The target is phage baseplate assembly protein V, possibly just one domain of it.

Target sequence: MREKIAELNRRIDNMIRIGVVEEAKAGKVRVRTGKILTDWRPYLVQRAGASKRSWRISVGEQVVLLSLCGDLANCYVLPAINSNENPEQDDHENRDHITYPDGAVIEYDPETSFLKVTGVKNAEVQASERVKVDCPETETTGNLTVGGNAIVKGTTELQGAATMKDTATVTGALAANGGAAIKSGASVDGGLKIDGDDYSEHQHAGVTSGSSTTGPVA

Starting binder: SSDVIEEIEKDPELAELLKKLKENIPFVYESFVREVRKEEEEEEEEEEDEEERRRRFLEVLVDILQEYIDAGYNDEIIREILEEAREILSQ

A model of the two together, with the target as the first chain:
């Protein structure tokens, strides 16, 4: 009787333990709990089937050891519990916040309705059909390259130089207030004024009808 | 500061126990090494003769091996080394 109760107590004491990760590799960790350092043991992940989620446990994380039948040699490792070494990073009630080792942050704050991705060097979005940005204001602070067509339904302001290497069609009026250079000819229908004078109505003085050409415009 | 493991290995009986531990159950060996290094940091200026230090190292080893047994590690080599360490302590 006493021996069976002592064995049950020992198993109960070891069924659930808290420990700290000493060493980690893909899919397995070694955990220190009390004076015990485990052999390599598997840790739990959120999904491990058709959908998979991979996010490794790091050294120093406080974890729960789940020992099958109270035998710590057969434990599985459940991440993670906040600790003095790795405290709760956030005190906001409803914020979903992830900090990465390089300082990158992915966060949603429902109090301010603010989705944040900060501290990254690179960001990439790849979609085989469509990406939509639906908001009144969109800003890009650096360079923008558009590999395909661009349609701007509102006005466009270009504060720098513009180069068009192919055809330009201007359906409305064109004002070139700084001058124009036209190298390969021009065709003008509907009239041309030079210094307020219609080109079609200019005259040459001192001429008579004949087969000769006139002098310069006067 | 000297490596405490090098000092332990100067004793032929302790060196043999550590060799068995390291060769057969290395994760237990690592637990022992960590514990004795921790104790040396906490008591590095306290004076001990060689017999007192030897006894202390053996007591740490016994304690650790018993903890593994109590946690459900049933390896015969753990029990064998534990018995050998206790026998040395009884001298």
């Amino acid at each position: 009787m006493r021996e069976k109760i002592a064995e049950l107590n020992r198993r109960i004491d070891n069924m659930i333990r808290i420990g700290v990760v000493e060493e980690a590799k893909a899919g397995k960790v070694r955990v220190r709990t009390g004076k015990i350092l485990t052999d390599w043991r598997p840790y739990l992940v959120q999904r491990a089937g058709a959908s998979k989620r991979s996010w490794r446990i790091s050294v120093g994380e406080q974890v729960v050891l789940l020992s099958l039948c109270g035998d710590l040699a057969n434990c599985y490792v459940l991440p993670a519990i906040n600790s003095n070494e790795n405290p709760e990073q956030d005190d906001h009630e409803n914020r979903d916040h992830i900090t990465y080792p390089d300082g990158a942050v992915i966060e949603y704050d429902p109090e301010t309705s603010f989705l944040k991705v900060t501290g990254v060097k690179n960001a990439e979005v790849q979609a085989s059909e469509r990406v939509k940005v639906d908001c009144p204001e969109t800003e890009t602070t650096g360079n923008l390259t558009v590999g395909g067509n661009a349609i701007v339904k509102g006005t466009t302001e270009l504060q720098g130089a513009a180069t068009m290497k192919d055809t330009a069609t201007v359906t409305g009026a064109l004002a070139a207030n700084g001058g124009a250079a036209i190298k390969s000819g021009a065709s003008v229908d509907g009239g041309l004024k030079i210094d307020g004078d219609d080109y079609s109505e200019h005259q040459h003085a001192g001429v008579t009808s004949g087969s000769s050409t006139t002098g310069p415009v006067a | 500061s000297s490596d405490v493991i090098e000092e332990i290995e100067k004793d032929p009986e302790l060196a043999e126990l550590l060799k068995k531990l390291k060769e057969n159950i290395p994760f237990v060996y690592e637990s022992f090494v960590r514990e004795v290094r921790k104790e040396e940091e906490e008591e590095e200026e306290e004076e001990e003769d060689e017999e007192e230090r030897r006894r202390r190292f053996l007591e740490v080893l016994v304690d650790i091996l018993q903890e593994y047994i109590d946690a459900g590690y049933n390896d015969e080599i753990i029990r064998e080394i534990l018995e050998e360490a206790r026998e040395i302590l009884s001298q």

All structures and binding changes here come from a computational model, and none are measured.

## Round 1: position 31

The first mutation is S to A at position 31, in the binder's third helix, where serine hydrogen bonds to the backbone of target K35. According to the prediction, this makes the binder better at holding the target. A31 only grazes target K35 and L37, so the contacts don't explain the gain, though alanine's preference for helices may contribute. This variant becomes the reference, the design that further mutations are built on and compared with.

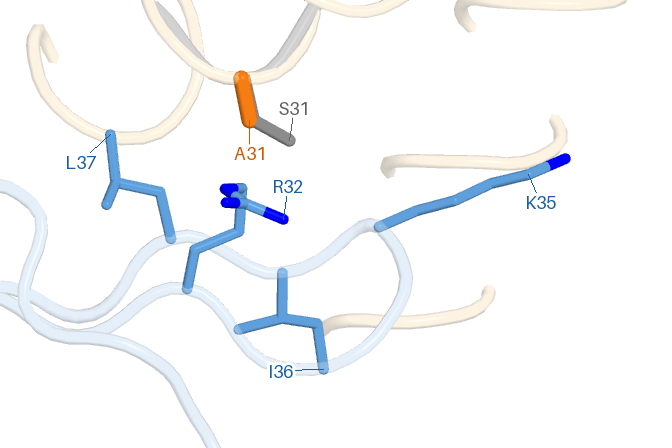
S to A at position 31 near target K35 and L37, with the old side chain gray, the new one orange and target residues blue. Throughout, dashed lines are the polar contacts of just the one model drawn; the description keeps to bonds found in a majority of the models.

## Round 2: positions 34, 71 and 74

This round combines R to E at position 34, A to N at position 71 and N to S at position 74. R34 lies against target R32 despite their like charges, A71 touches target L72 and shares a backbone hydrogen bond with it, and N74 has no steady contact. In the model, the variant seems to bind far less strongly than the reference, and it is dropped.

N71 adds hydrogen bonds to target N14 and R17, but E34 leaves R32 and sits near the negative target E22. Binder E35 and E67 also lose target K35, and D70 loses target N14. These losses may outweigh the new bonds, but no single mutation can be blamed.

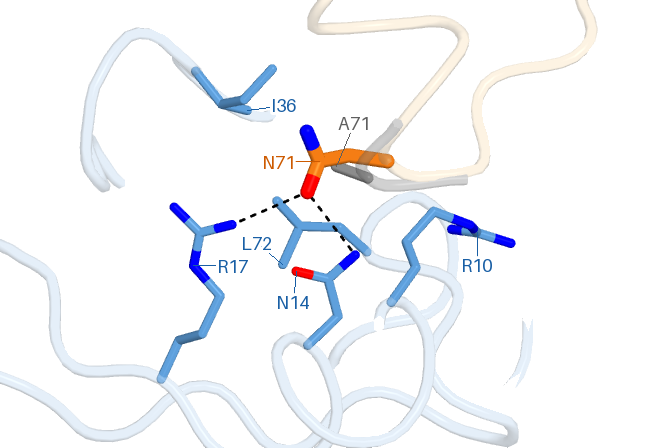
A to N at position 71, with target N14, R17 and L72.

## Round 3: position 68

Next is Y to I at position 68, in the fourth helix. Y68 rests on target I36 and hydrogen bonds to the backbone of target L37. The predicted verdict is that this hurts binding badly, so Y68 stays. The model cannot place the variant reliably. Isoleucine is hydrophobic, but presumably lacks the reach and hydroxyl needed here.

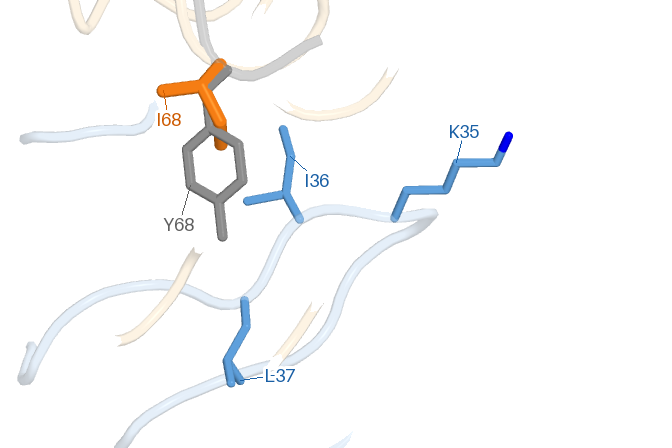
Y to I at position 68, overlaid on the reference pose near target I36 and L37.

## Round 4: positions 27, 30 and 34

The third helix gets F to H at position 27, E to K at position 30 and R to Y at position 34. F27 touches target T38 and D39, E30 forms a salt bridge with target R30 but sits near target E23, and R34 lies on target R32. The variant probably binds more strongly, the model says, and it becomes the reference.

H27 keeps the old contacts and adds target R30 and L37. K30 pairs with E23 and leans on L37, although it is now near the like-charged R30. Y34 covers R32 without the charge repulsion. Any of these could help, so the credit belongs to the set.

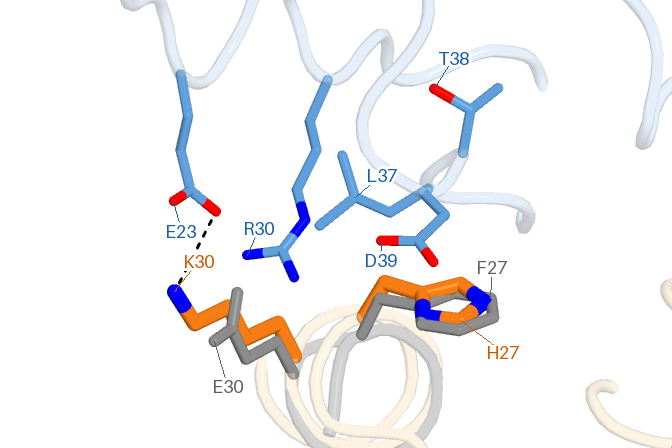
F to H at position 27 and E to K at position 30, with target E23, R30, L37, T38 and D39.

## Round 5: position 68

Here we have Y to Q at position 68, replacing the residue that contacts target I36 and the L37 backbone. The prediction makes this binder much worse at holding the target, and the reference stands. No dependable binding arrangement emerges. Glutamine can donate a hydrogen bond, but likely cannot replace the ring's broad surface.

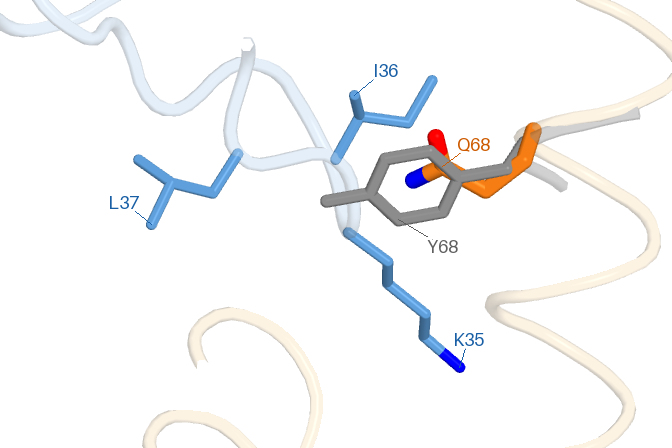
Y to Q at position 68, with target K35, I36 and L37.

## Round 6: position 31

The mutation is A to R at position 31, where alanine just brushes target R32, K35 and L37. It seems from the model that this variant binds far less strongly than the reference, so A31 is kept. Its placement is uncertain. A long, positive side chain plausibly crowds this spot and repels R32 and K35.

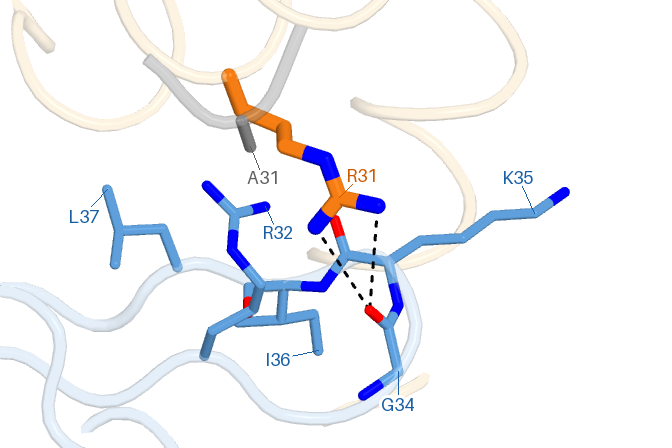
A to R at position 31, with target R32, K35 and L37.

## Round 7: position 63

In the fourth helix, D to Q at position 63 replaces an aspartate that forms a salt bridge with target K35. The computed result is that it seems to hurt binding severely, and D63 stays. The model finds no convincing fit. Glutamine is neutral and longer, which suggests the charge pair with K35 is an important anchor.

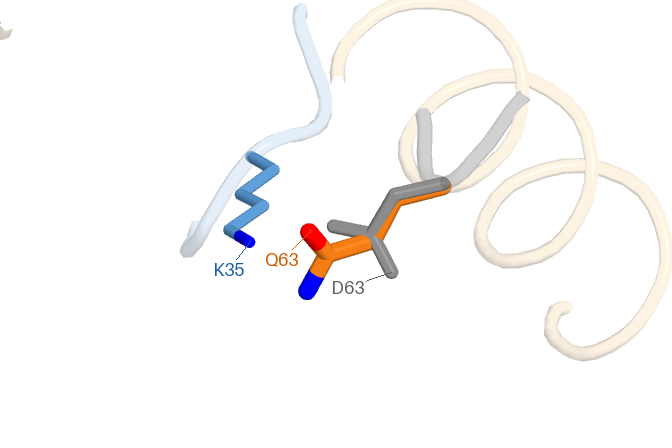
D to Q at position 63, overlaid on the reference pose beside target K35.

## Round 8: position 30

Now comes K to I at position 30. The lysine pairs with target E23 and touches target L37, close to target R30. This variant is expected to bind much less strongly and is discarded. There is no trustworthy pose to inspect, but a short, branched hydrocarbon is probably a poor match for these charged neighbors.

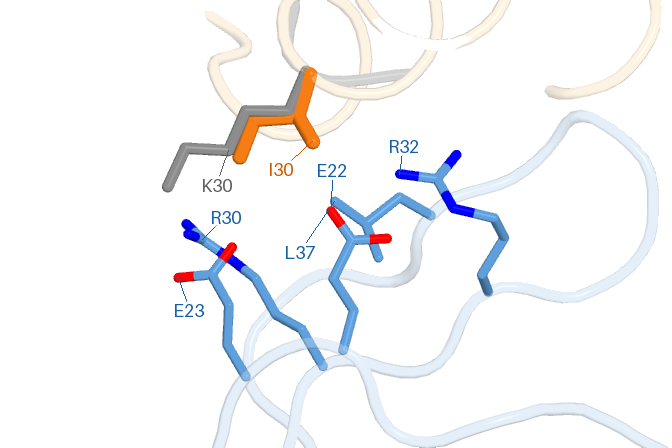
K to I at position 30, overlaid on the reference pose near target E23, R30 and L37.

## Round 9: position 34

Y to F at position 34 removes the hydroxyl from the ring lying on target R32. By the prediction, the binder is no better or worse at holding the target, so Y34 remains. F34 sits on R32 too, suggesting that the ring matters more than the hydroxyl. Aromatic faces generally suit arginine's flat, positive end.

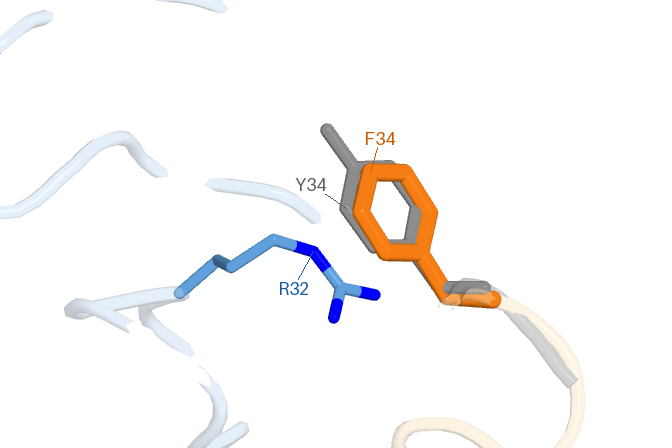
Y to F at position 34, with target R32.

## Round 10: positions 34, 68 and 71

This variant has Y to H at position 34, Y to F at position 68 and A to M at position 71. The old residues contact target R32, target I36 and L37, and target L72, respectively. It appears in the model to bind far less strongly than the reference, and nothing is carried forward.

The model cannot settle on a pose. F68 lacks a hydroxyl for the L37 backbone, M71 adds bulk where the backbones meet, and H34 has a smaller ring, but their effects cannot be separated.

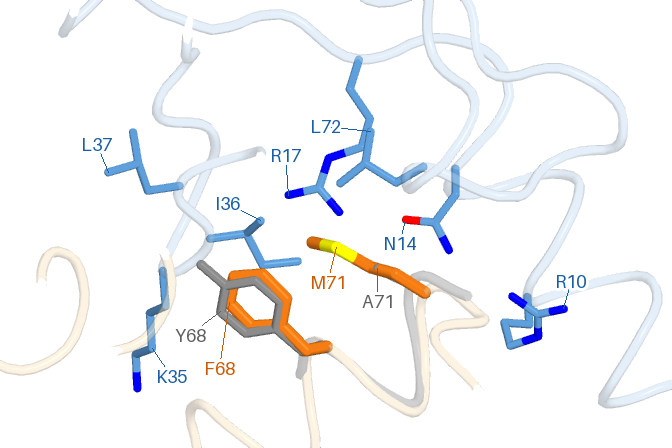
A to M at position 71 and Y to F at position 68, overlaid on the reference pose near target I36, L37 and L72.

## Round 11: positions 27, 30 and 50

The mutations are H to G at position 27, K to D at position 30 and E to D at position 50. H27 touches target R30, L37, T38 and D39, K30 contacts target E23 and L37, and E50 has no steady partner. Together they are predicted to hurt binding greatly, so the reference is unchanged.

G27 only skims target R30 and L37, and glycine tends to weaken helices. D30 pairs with target R30 but gives up E23 and L37, while D50 stays clear of the interface. Lost packing is a likely cause, though no mutation is isolated.

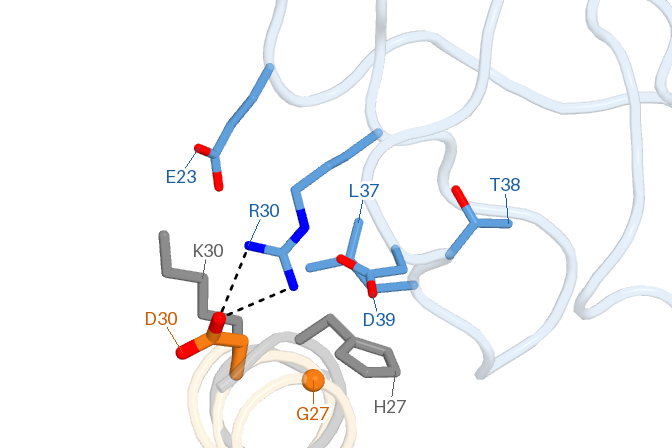
H to G at position 27 and K to D at position 30, with target E23, R30, L37, T38 and D39.

## Round 12: position 70

D to Q at position 70 changes a fourth-helix residue whose backbone hydrogen bonds to target N14. The variant probably binds about as strongly, going by the model, and is not adopted. Q70 keeps that bond and adds nothing, as one might expect when the contact belongs to the main chain.

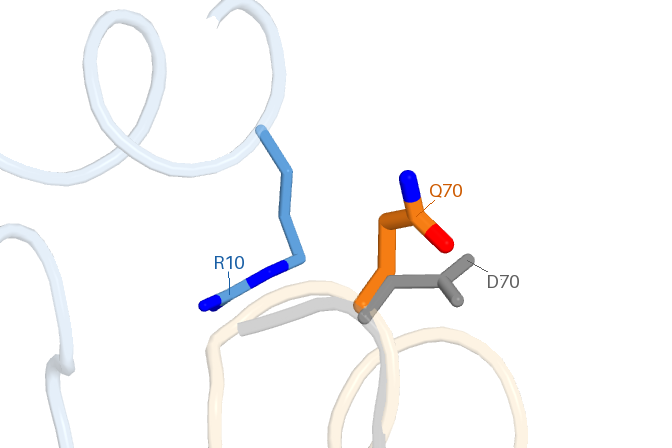
D to Q at position 70, with target R10.

## Round 13: position 70

With D to Y at position 70, the starting contact is again the backbone bond to target N14. According to the prediction, the mutation makes the binder better at holding the target, giving a new reference.

Y70 keeps that bond and adds a backbone hydrogen bond to target R10. It also lies against R10 and D13 on the target helix and hydrogen bonds to D13. Binder E67 gains contact with target I36. The large ring likely reaches surface that aspartate and glutamine leave unused.

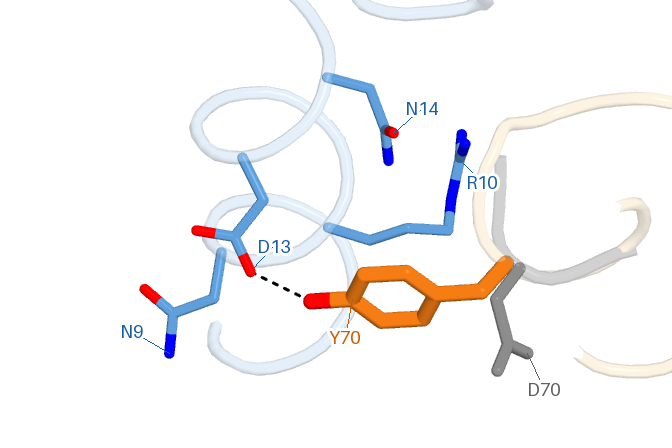
D to Y at position 70, with target R10, D13 and N14.

## Round 14: position 73

Y to V at position 73 shrinks a binder loop residue resting on target L72 and A73. The modelled variant seems to bind about as strongly as the reference, which keeps Y73. V73 touches the same residues, and binder Y68 gains packing against target L37. A modest hydrophobic side chain appears sufficient.

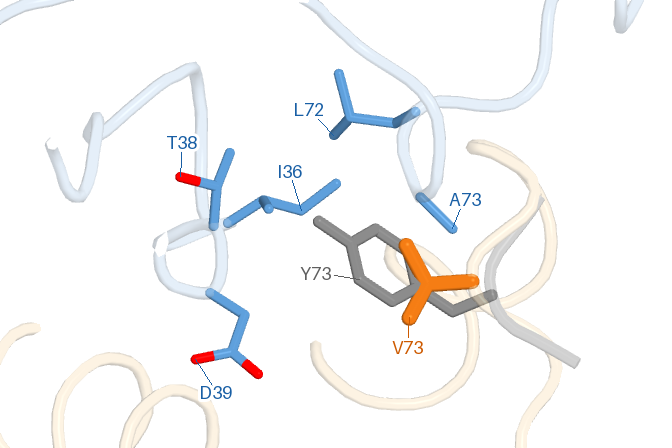
Y to V at position 73, with target L72 and A73.

## Round 15: position 30

K to R at position 30 swaps the residue that pairs with target E23 and touches target L37. This seems not to matter for predicted binding, so K30 stays. Arginine keeps both contacts and packs against E23 too, while binder E67 loses target I36. Either long, positive side chain apparently serves.

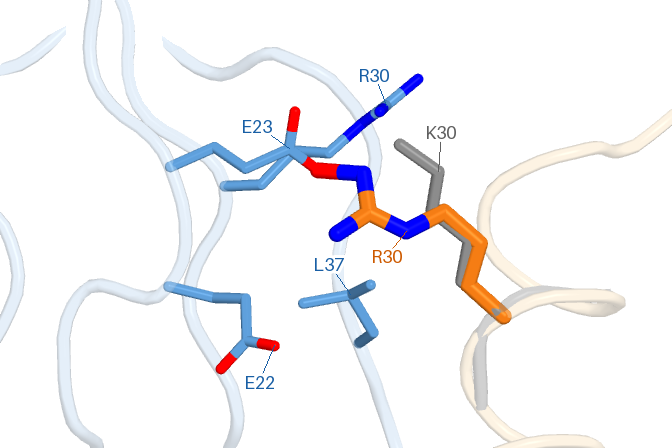
K to R at position 30, with target E23, R30 and L37.

## Round 16: position 68

Y to L at position 68 replaces the ring that sits on target I36 and bonds to the L37 backbone. The variant is expected to bind less strongly and is set aside.

L68 still touches I36 but loses the hydrogen bond. Binder H27 now bonds to the L37 backbone, and binder E67 engages target R17 and the K35 backbone, evidently without fully compensating. Taken with the other substitutions here, this suggests that both tyrosine's ring and its hydroxyl contribute.

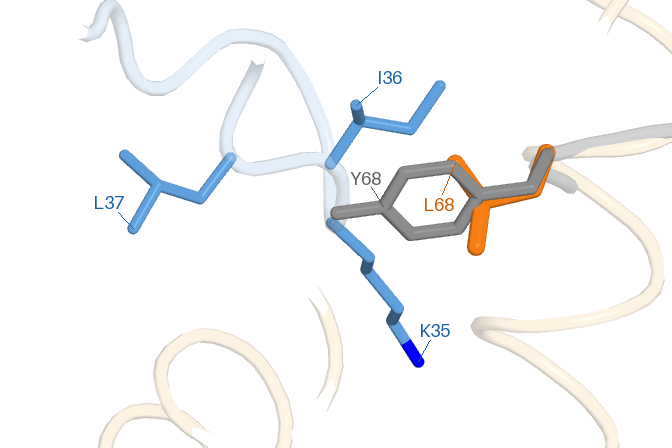
Y to L at position 68, with target K35, I36 and L37.

## Round 17: position 67

E to Q at position 67 removes the charge from a residue resting on target I36. The prediction leaves the binder no better or worse at holding the target, and E67 is retained. Q67 touches target K35 instead, so neither the charge nor that exact contact looks essential.

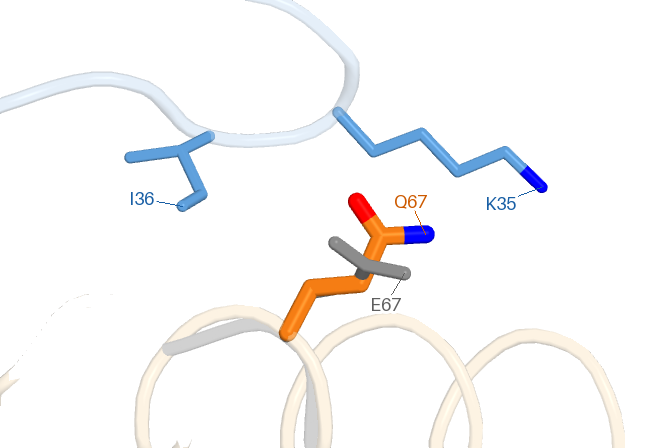
E to Q at position 67, with target K35 and I36.

## The overall picture

The best design is the round 13 variant, carrying H27, K30, A31, Y34 and Y70. It is predicted to bind far better than the starting binder, and the model is confident about its interface.

Final binder: SSDVIEEIEKDPELAELLKKLKENIPHVYKAFVYEVRKEEEEEEEEEEDEEERRRRFLEVLVDILQEYIYAGYNDEIIREILEEAREILSQ

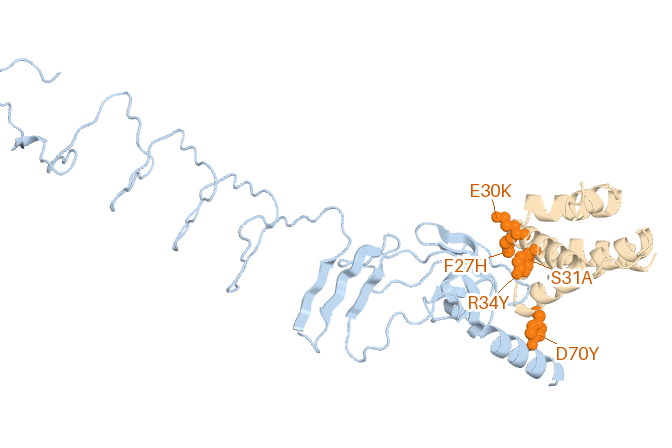
The final complex, with the target pale blue, the binder pale orange and side chains that differ from the start as orange spheres.

The predictions favor a binder that grips the target's K35 to D39 loop with its third and fourth helices. In the fourth, they favor a negative D63 for target K35, tyrosine at 68 for target I36 and the L37 backbone, and tyrosine at 70 against target R10 and D13. In the third, they favor a small residue at 31, lysine or arginine at 30 for target E23, and an aromatic ring at 34 over target R32.

H27 on target T38 and D39, and A71 against target L72, also look worth keeping, although they were changed only in combinations. There is more freedom at 67, which accepts glutamine, and at 73, which accepts valine. The predictions argue against replacing Y68, neutralizing D63, putting a bulky positive residue at 31 or putting a short hydrophobic one at 30.